# Mutating a nanobody at its interface with HPr

An aspartate on a helix of the target, the phosphocarrier protein HPr, was the most distinctive residue of the site, drawing hydrogen bonds from two loops of the starting nanobody. Beside it lay a largely nonpolar surface with charged edges.

Target sequence: MVEKNITIANPSGLHTRPAKRIVDVARAFASEITFIKEGRDGSAKNLLKLMKLGITLGNTITVRCEGEDESAALESISAALASLSE

Starting nanobody sequence: QVQLQESGGGSVQPGGSLTLSCAASGYPFINVYIGWFRQAPGKENEGVAAIFGYRGRTTYADSVKGRFTISRDNAKDTVYLRMNSLKPEDTAIYYCASGFTASLDPEDWDYWGQGTQVTVSS

Modelled complex:
Amino acid sequence: MVEKNITIANPSGLHTRPAKRIVDVARAFASEITFIKEGRDGSAKNLLKLMKLGITLGNTITVRCEGEDESAALESISAALASLSE
Amino acid sequence: QVQLQESGGGSVQPGGSLTLSCAASGYPFINVYIGWFRQAPGKENEGVAAIFGYRGRTTYADSVKGRFTISRDNAKDTVYLRMNSLKPEDTAIYYCASGFTASLDPEDWDYWGQGTQVTVSS
Repeated sequence: MVEKNITIANPSGLHTRPAKRIVDVARAFASEITFIKEGRDGSAKNLLKLMKLGITLGNTITVRCEGEDESAALESISAALASLSE
Repeated sequence: QVQLQESGGGSVQPGGSLTLSCAASGYPFINVYIGWFRQAPGKENEGVAAIFGYRGRTTYADSVKGRFTISRDNAKDTVYLRMNSLKPEDTAIYYCASGFTASLDPEDWDYWGQGTQVTVSS
């Protein structure tokens, strides 16, 4: 299991389009990928669960990856989050 | 700085084959999708195929399934589009693009190459 705290920097946070980009990357990995915000969590592979976390600009979340490809998953999700512009 | 360079375009007769290459640099290539898109004269840009760098998950447009194969060589940071059974309607400028999406919608992609011309005619 690996994890990292990431502060959300895109203006819209994880609304529909940004969240879908994260889901597309997350589904490429076998590992479980969980976003955690203030004691609530959701799978990064599930668009509705991600959106329900209410992640907005300036929030710090924990990205947790667990499985055979956990390190590659964390690296790719971190890059996808940093790529968000809207 | 992300850079994408297409190569392998040219002219071919109907039924022929061509392989396009997309060399990428400037970002951890394993962490992104690379896609092929095409634009024929007077038509909208449309998605053809996409591949993820880690484990090679692929997506294809219905119009090219069974004829085109997208593949990846991670040692060379290069993605290939092998095009078989080419038809005149495959004539277009072909672009590679990178992004964090499996979508075949051009608006969802971040970085674009300059394009390579493919012409299918007798």

All structures and effects reported here came from a model's predictions, not from measurement. Residues are numbered sequentially along each chain, without an antibody numbering scheme.

Step 1. Carrying Y to H at position 33 (CDR1) and T to Y at position 101 (CDR3), the nanobody was predicted to bind more weakly than the starting design. Both original residues had hydrogen-bonded to that aspartate, target D24, with Y33 reaching its backbone. The variant could not be placed reliably. Disrupting those bonds was a plausible cause, but neither mutation could be blamed alone.

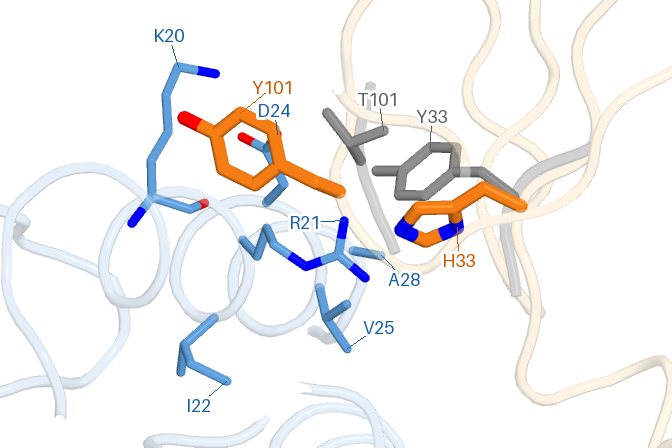
Y33H and T101Y overlaid on the earlier pose near target R21, D24 and V25, with old side chains gray, new ones orange and target residues blue. Throughout, dashed lines are the polar contacts of just the one model drawn; the text counts only contacts that most of the models share.

Step 2. Judged against the running best, R to Y at position 55 (CDR2) diminished predicted binding. The arginine had formed a salt bridge with target E68, whereas the variant's pose was uncertain. Besides removing the charge, the mutation introduced a rigid ring that may have fitted this edge poorly.

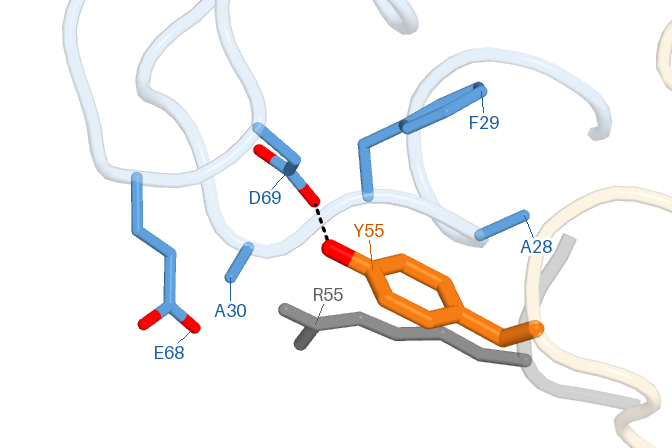
R55Y beside target A28, F29, E68 and D69.

Step 3. Per the model, F to M at position 100 with A to H at position 102, both in CDR3, probably lowered affinity. F100 had rested against target V25, A79, A80 and S83, and the A102 backbone had hydrogen-bonded to target D24. No dependable pose emerged, so either losing the flat ring or adding a bulky histidine could have been responsible.

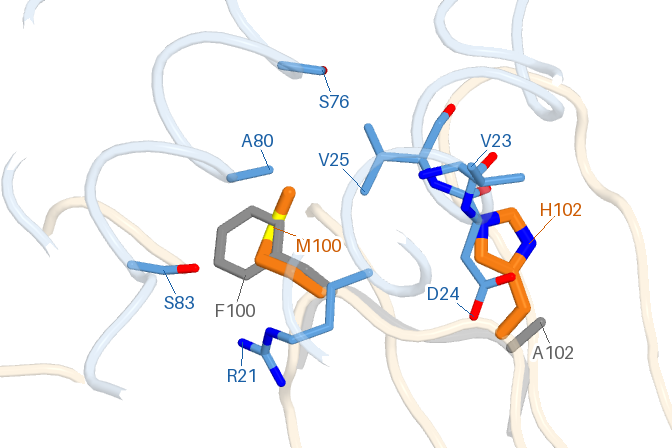
F100M and A102H overlaid on the earlier pose near target D24, V25, A80 and S83.

Step 4. The next mutation was R to K at position 57 (CDR2), and computed affinity was about maintained. Lysine kept the contact with target A28 but lost arginine's hydrogen bond to the backbone of target R27, suggesting that this bond contributed little. The mutation was not kept.

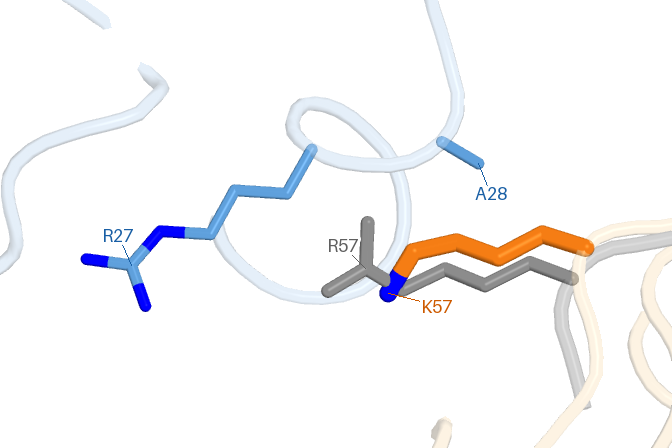
R57K beside target R27 and A28.

Step 5. With N to L at position 31 (CDR1), the modelled grip on the target was about as tight as before. Asparagine had hydrogen-bonded to target E75 and S76. Leucine still lay against both and bonded to S76 through its own backbone, so a polar side chain appeared dispensable. The running best was unchanged.

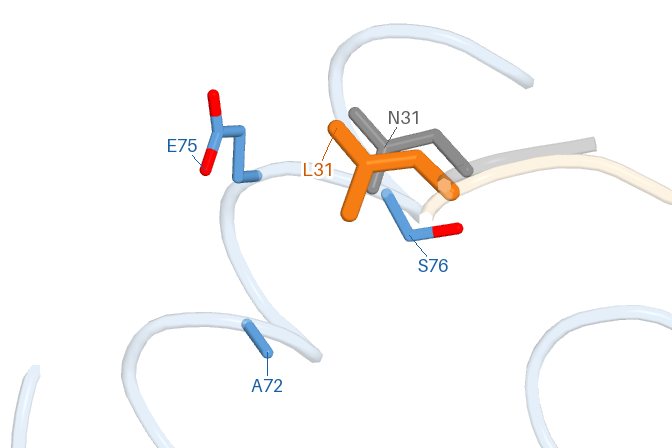
N31L beside target A72, E75 and S76.

Step 6. In comparison to the running best, the binder carrying F to W at position 100 showed essentially no change in predicted affinity. Tryptophan preserved phenylalanine's contacts, reached target R21 and hydrogen-bonded to target S83. The surface seemed to accommodate the larger ring without rewarding it, and F100 stayed.

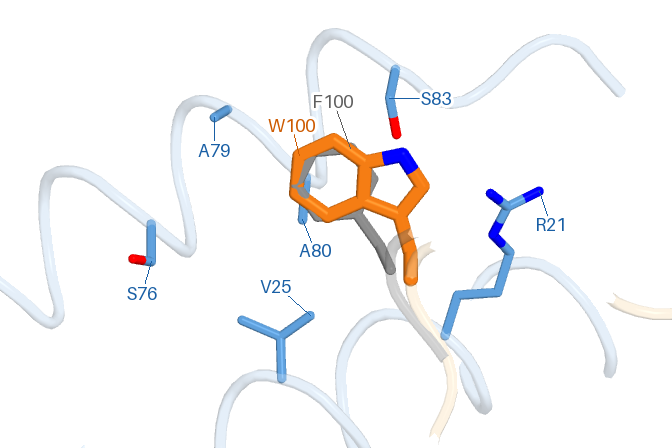
F100W among target R21, V25, A79, A80 and S83.

Step 7. Carrying Y to H at position 54 (CDR2) and A to V at position 102, the nanobody was expected to be a weaker binder. Y54 had covered target F29, D69 and A72, which a smaller, more polar ring might do less well. However, the variant's placement was unreliable, and a branched valine near target D24 could equally have mattered.

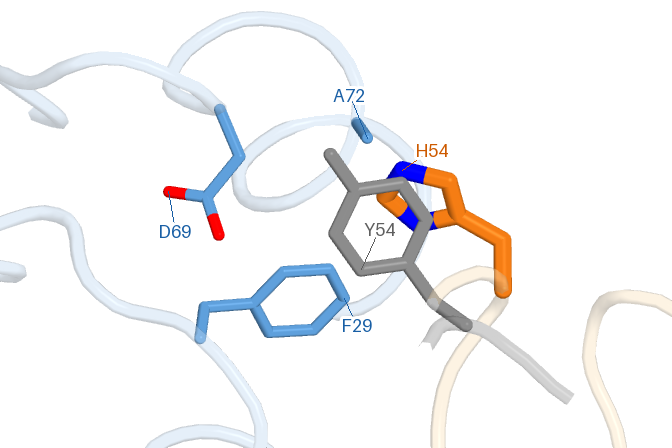
Y54H beside target F29, D69 and A72.

Step 8. Judged against the running best, A to N at position 102 improved predicted binding. The backbone hydrogen bond to target D24 gave way to only glancing contact with target K20 and D24. A polar amide may suit these charged neighbours, but the contacts did not explain the gain. This variant became the running best.

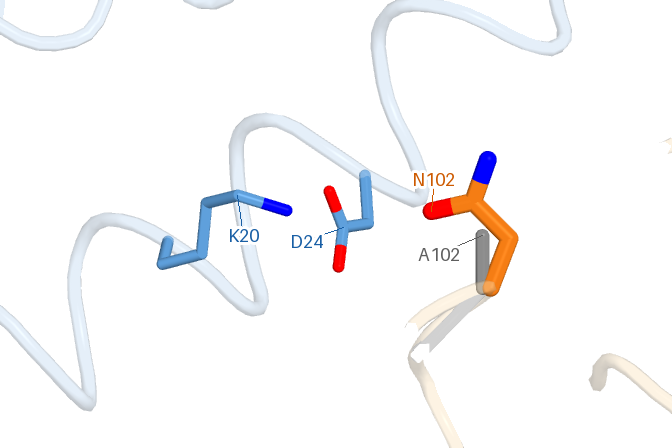
A102N beside target K20 and D24.

Step 9. Per the model, F to Y at position 100 probably lowered affinity sharply, and no trustworthy pose was found. Phenylalanine had occupied the mostly nonpolar patch around target V25, A79 and A80. Tyrosine adds only a hydroxyl, which may have been costly to strip of water there.

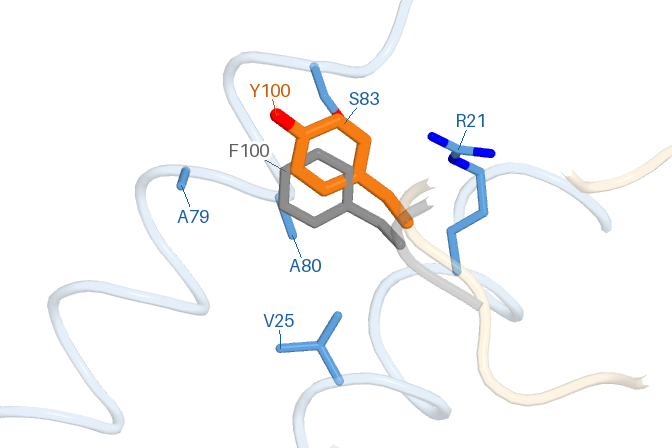
F100Y overlaid on the earlier pose near target V25, A79, A80 and S83.

Step 10. N to L at position 31 was then paired with Y to F at position 33, and computed affinity worsened. L31 made the same contacts as in step 5. F33 lay against target D24 and V25 but lacked tyrosine's bond to the D24 backbone, while binder R57 lost its packing against target R27 and A28. Because leucine alone had been neutral, the missing hydroxyl was the likelier cause, although that test preceded N102.

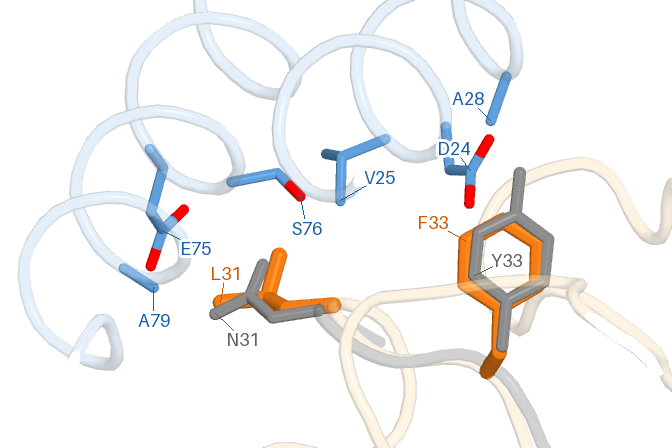
N31L and Y33F near target D24, V25, E75 and S76.

Step 11. With R to S at position 55 and R to K at position 57, the predicted grip was tighter than before. R55 no longer had a stable partner in the running best, whereas serine hydrogen-bonded to the backbone of target A28. K57 stayed against target R27 and A28 without arginine's hydrogen bond, and binder N31 lost contact with target A79. Lysine's earlier neutrality hinted at position 55, but serine was not tested alone. Both mutations were carried forward.

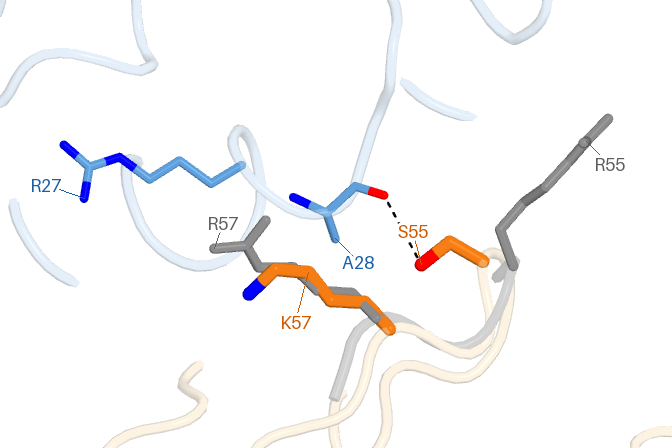
R55S and R57K beside target R27 and A28.

Step 12. In comparison to this new running best, the binder carrying F to Y at position 100 showed a large loss of predicted affinity. This time tyrosine was placed against the same residues as phenylalanine, but contacts vanished elsewhere: binder N31 with target E75, binder F52 with target V25, and the backbone bond from binder D108 to target R21. Accommodating the hydroxyl may have unsettled the wider interface.

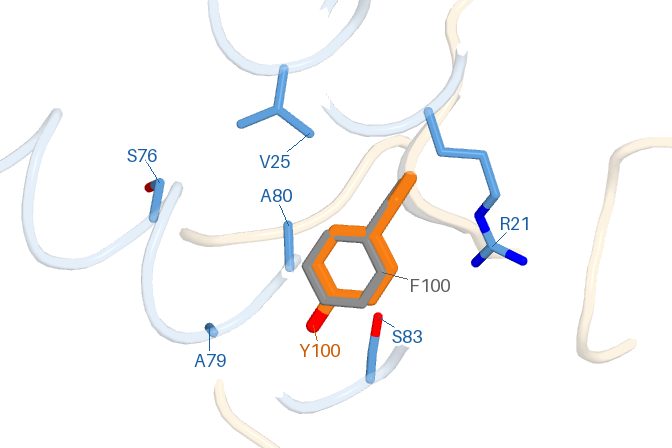
F100Y among target R21, V25, A79, A80 and S83.

Step 13. Carrying Y to H at position 33 as its only new mutation, the nanobody was predicted to bind far more weakly and could not be positioned with confidence. Tyrosine had both leaned on target D24 and bonded to its backbone. Histidine was presumably too short to do the same, consistent with steps 1 and 10.

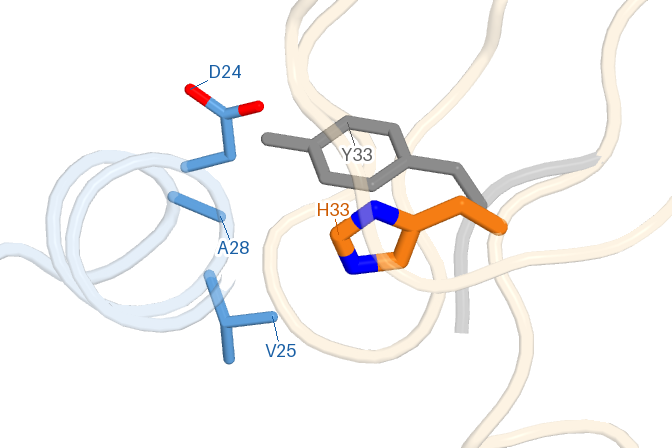
Y33H overlaid on the earlier pose near target D24, V25 and A28.

Step 14. Judged against the running best, S to E at position 103 (CDR3) greatly diminished modelled binding. Serine had merely brushed target D24. Glutamate formed a salt bridge with target K20 but brought its negative charge close to D24, while binder F52 and K57 lost contact with target V25 and A28, respectively. Repulsion or a disturbed loop may have outweighed the new bridge.

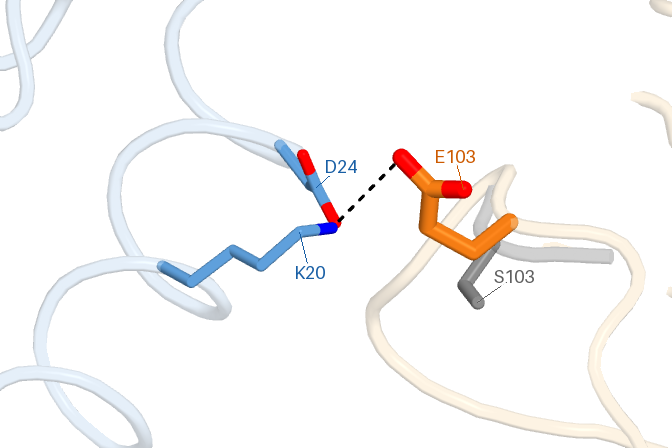
S103E beside target K20 and D24.

Step 15. Per the model, S to G at position 55 probably boosted affinity. Glycine gave up the hydrogen bond to target A28 and made no lasting contact, while binder N31 shifted its packing from target E75 to A79. These contacts did not account for the gain, though glycine's backbone freedom may have let CDR2 settle more comfortably. The mutation was retained.

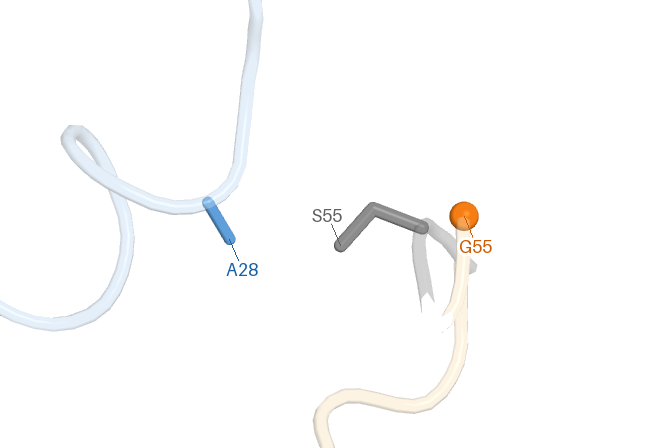
S55G beside target A28.

Step 16. The mutation S to G at position 103 followed, and computed affinity worsened greatly. Both residues only grazed target D24, so the contacts offered no explanation. Since glutamate had also fared badly, serine may have been supporting the shape of CDR3.

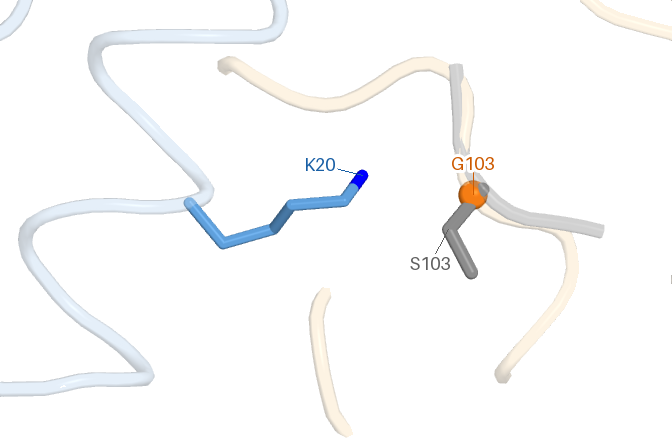
S103G near target K20.

Step 17. With Y to F at position 54 and F to W at position 100, the predicted grip was looser than before. F54 still met target F29, D69 and A72, and W100 again added contact with target R21 and a bond to target S83. The contacts left the loss unexplained. Tryptophan's earlier neutrality cast suspicion on removing the Y54 hydroxyl, but the background had since changed.

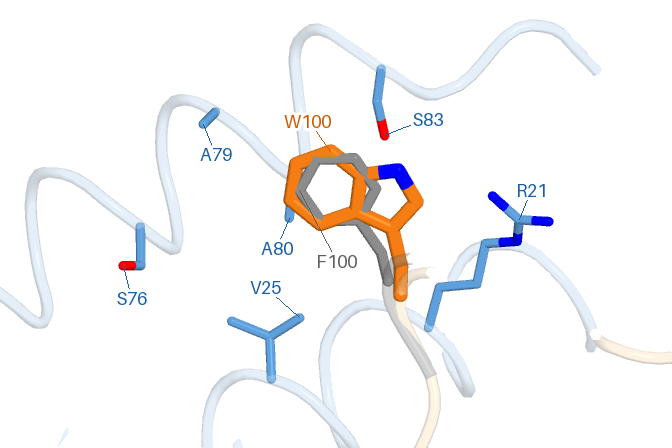
F100W among target R21, V25, S76, A79, A80 and S83.

The best design overall came from step 15. It carried G55, K57 and N102, had a confidently modelled interface, and was predicted to bind far better than the start.

Final sequence: QVQLQESGGGSVQPGGSLTLSCAASGYPFINVYIGWFRQAPGKENEGVAAIFGYGGKTTYADSVKGRFTISRDNAKDTVYLRMNSLKPEDTAIYYCASGFTNSLDPEDWDYWGQGTQVTVSS

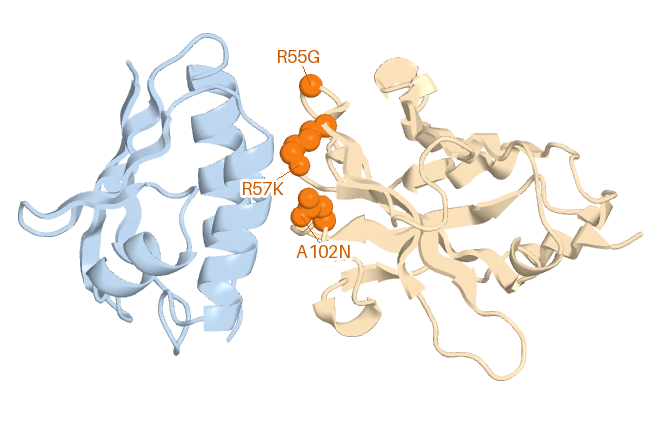
The final complex, with the target pale blue, the binder pale orange and side chains that differ from the start shown as orange spheres.

Taken together, the predictions favored an aromatic core with polar anchors. Binder F100 covered the patch of target V25, A79, A80 and S83, while binder F52 and Y54 gathered around target F29. Binder Y33 and T101 hydrogen-bonded to target D24, binder N31 bonded to target S76, and binder D110 paired with target R21. Around this core, the model preferred glycine at position 55, asparagine at 102 and serine at 103, despite their scant contacts. It tolerated lysine at 57 and, as single mutations of the starting design, leucine at 31 or tryptophan at 100. It disfavored tyrosine at 55 or 100, glutamate or glycine at 103, and every variant that replaced Y33 or Y54. An added hydrogen bond or salt bridge did not by itself ensure better predicted binding.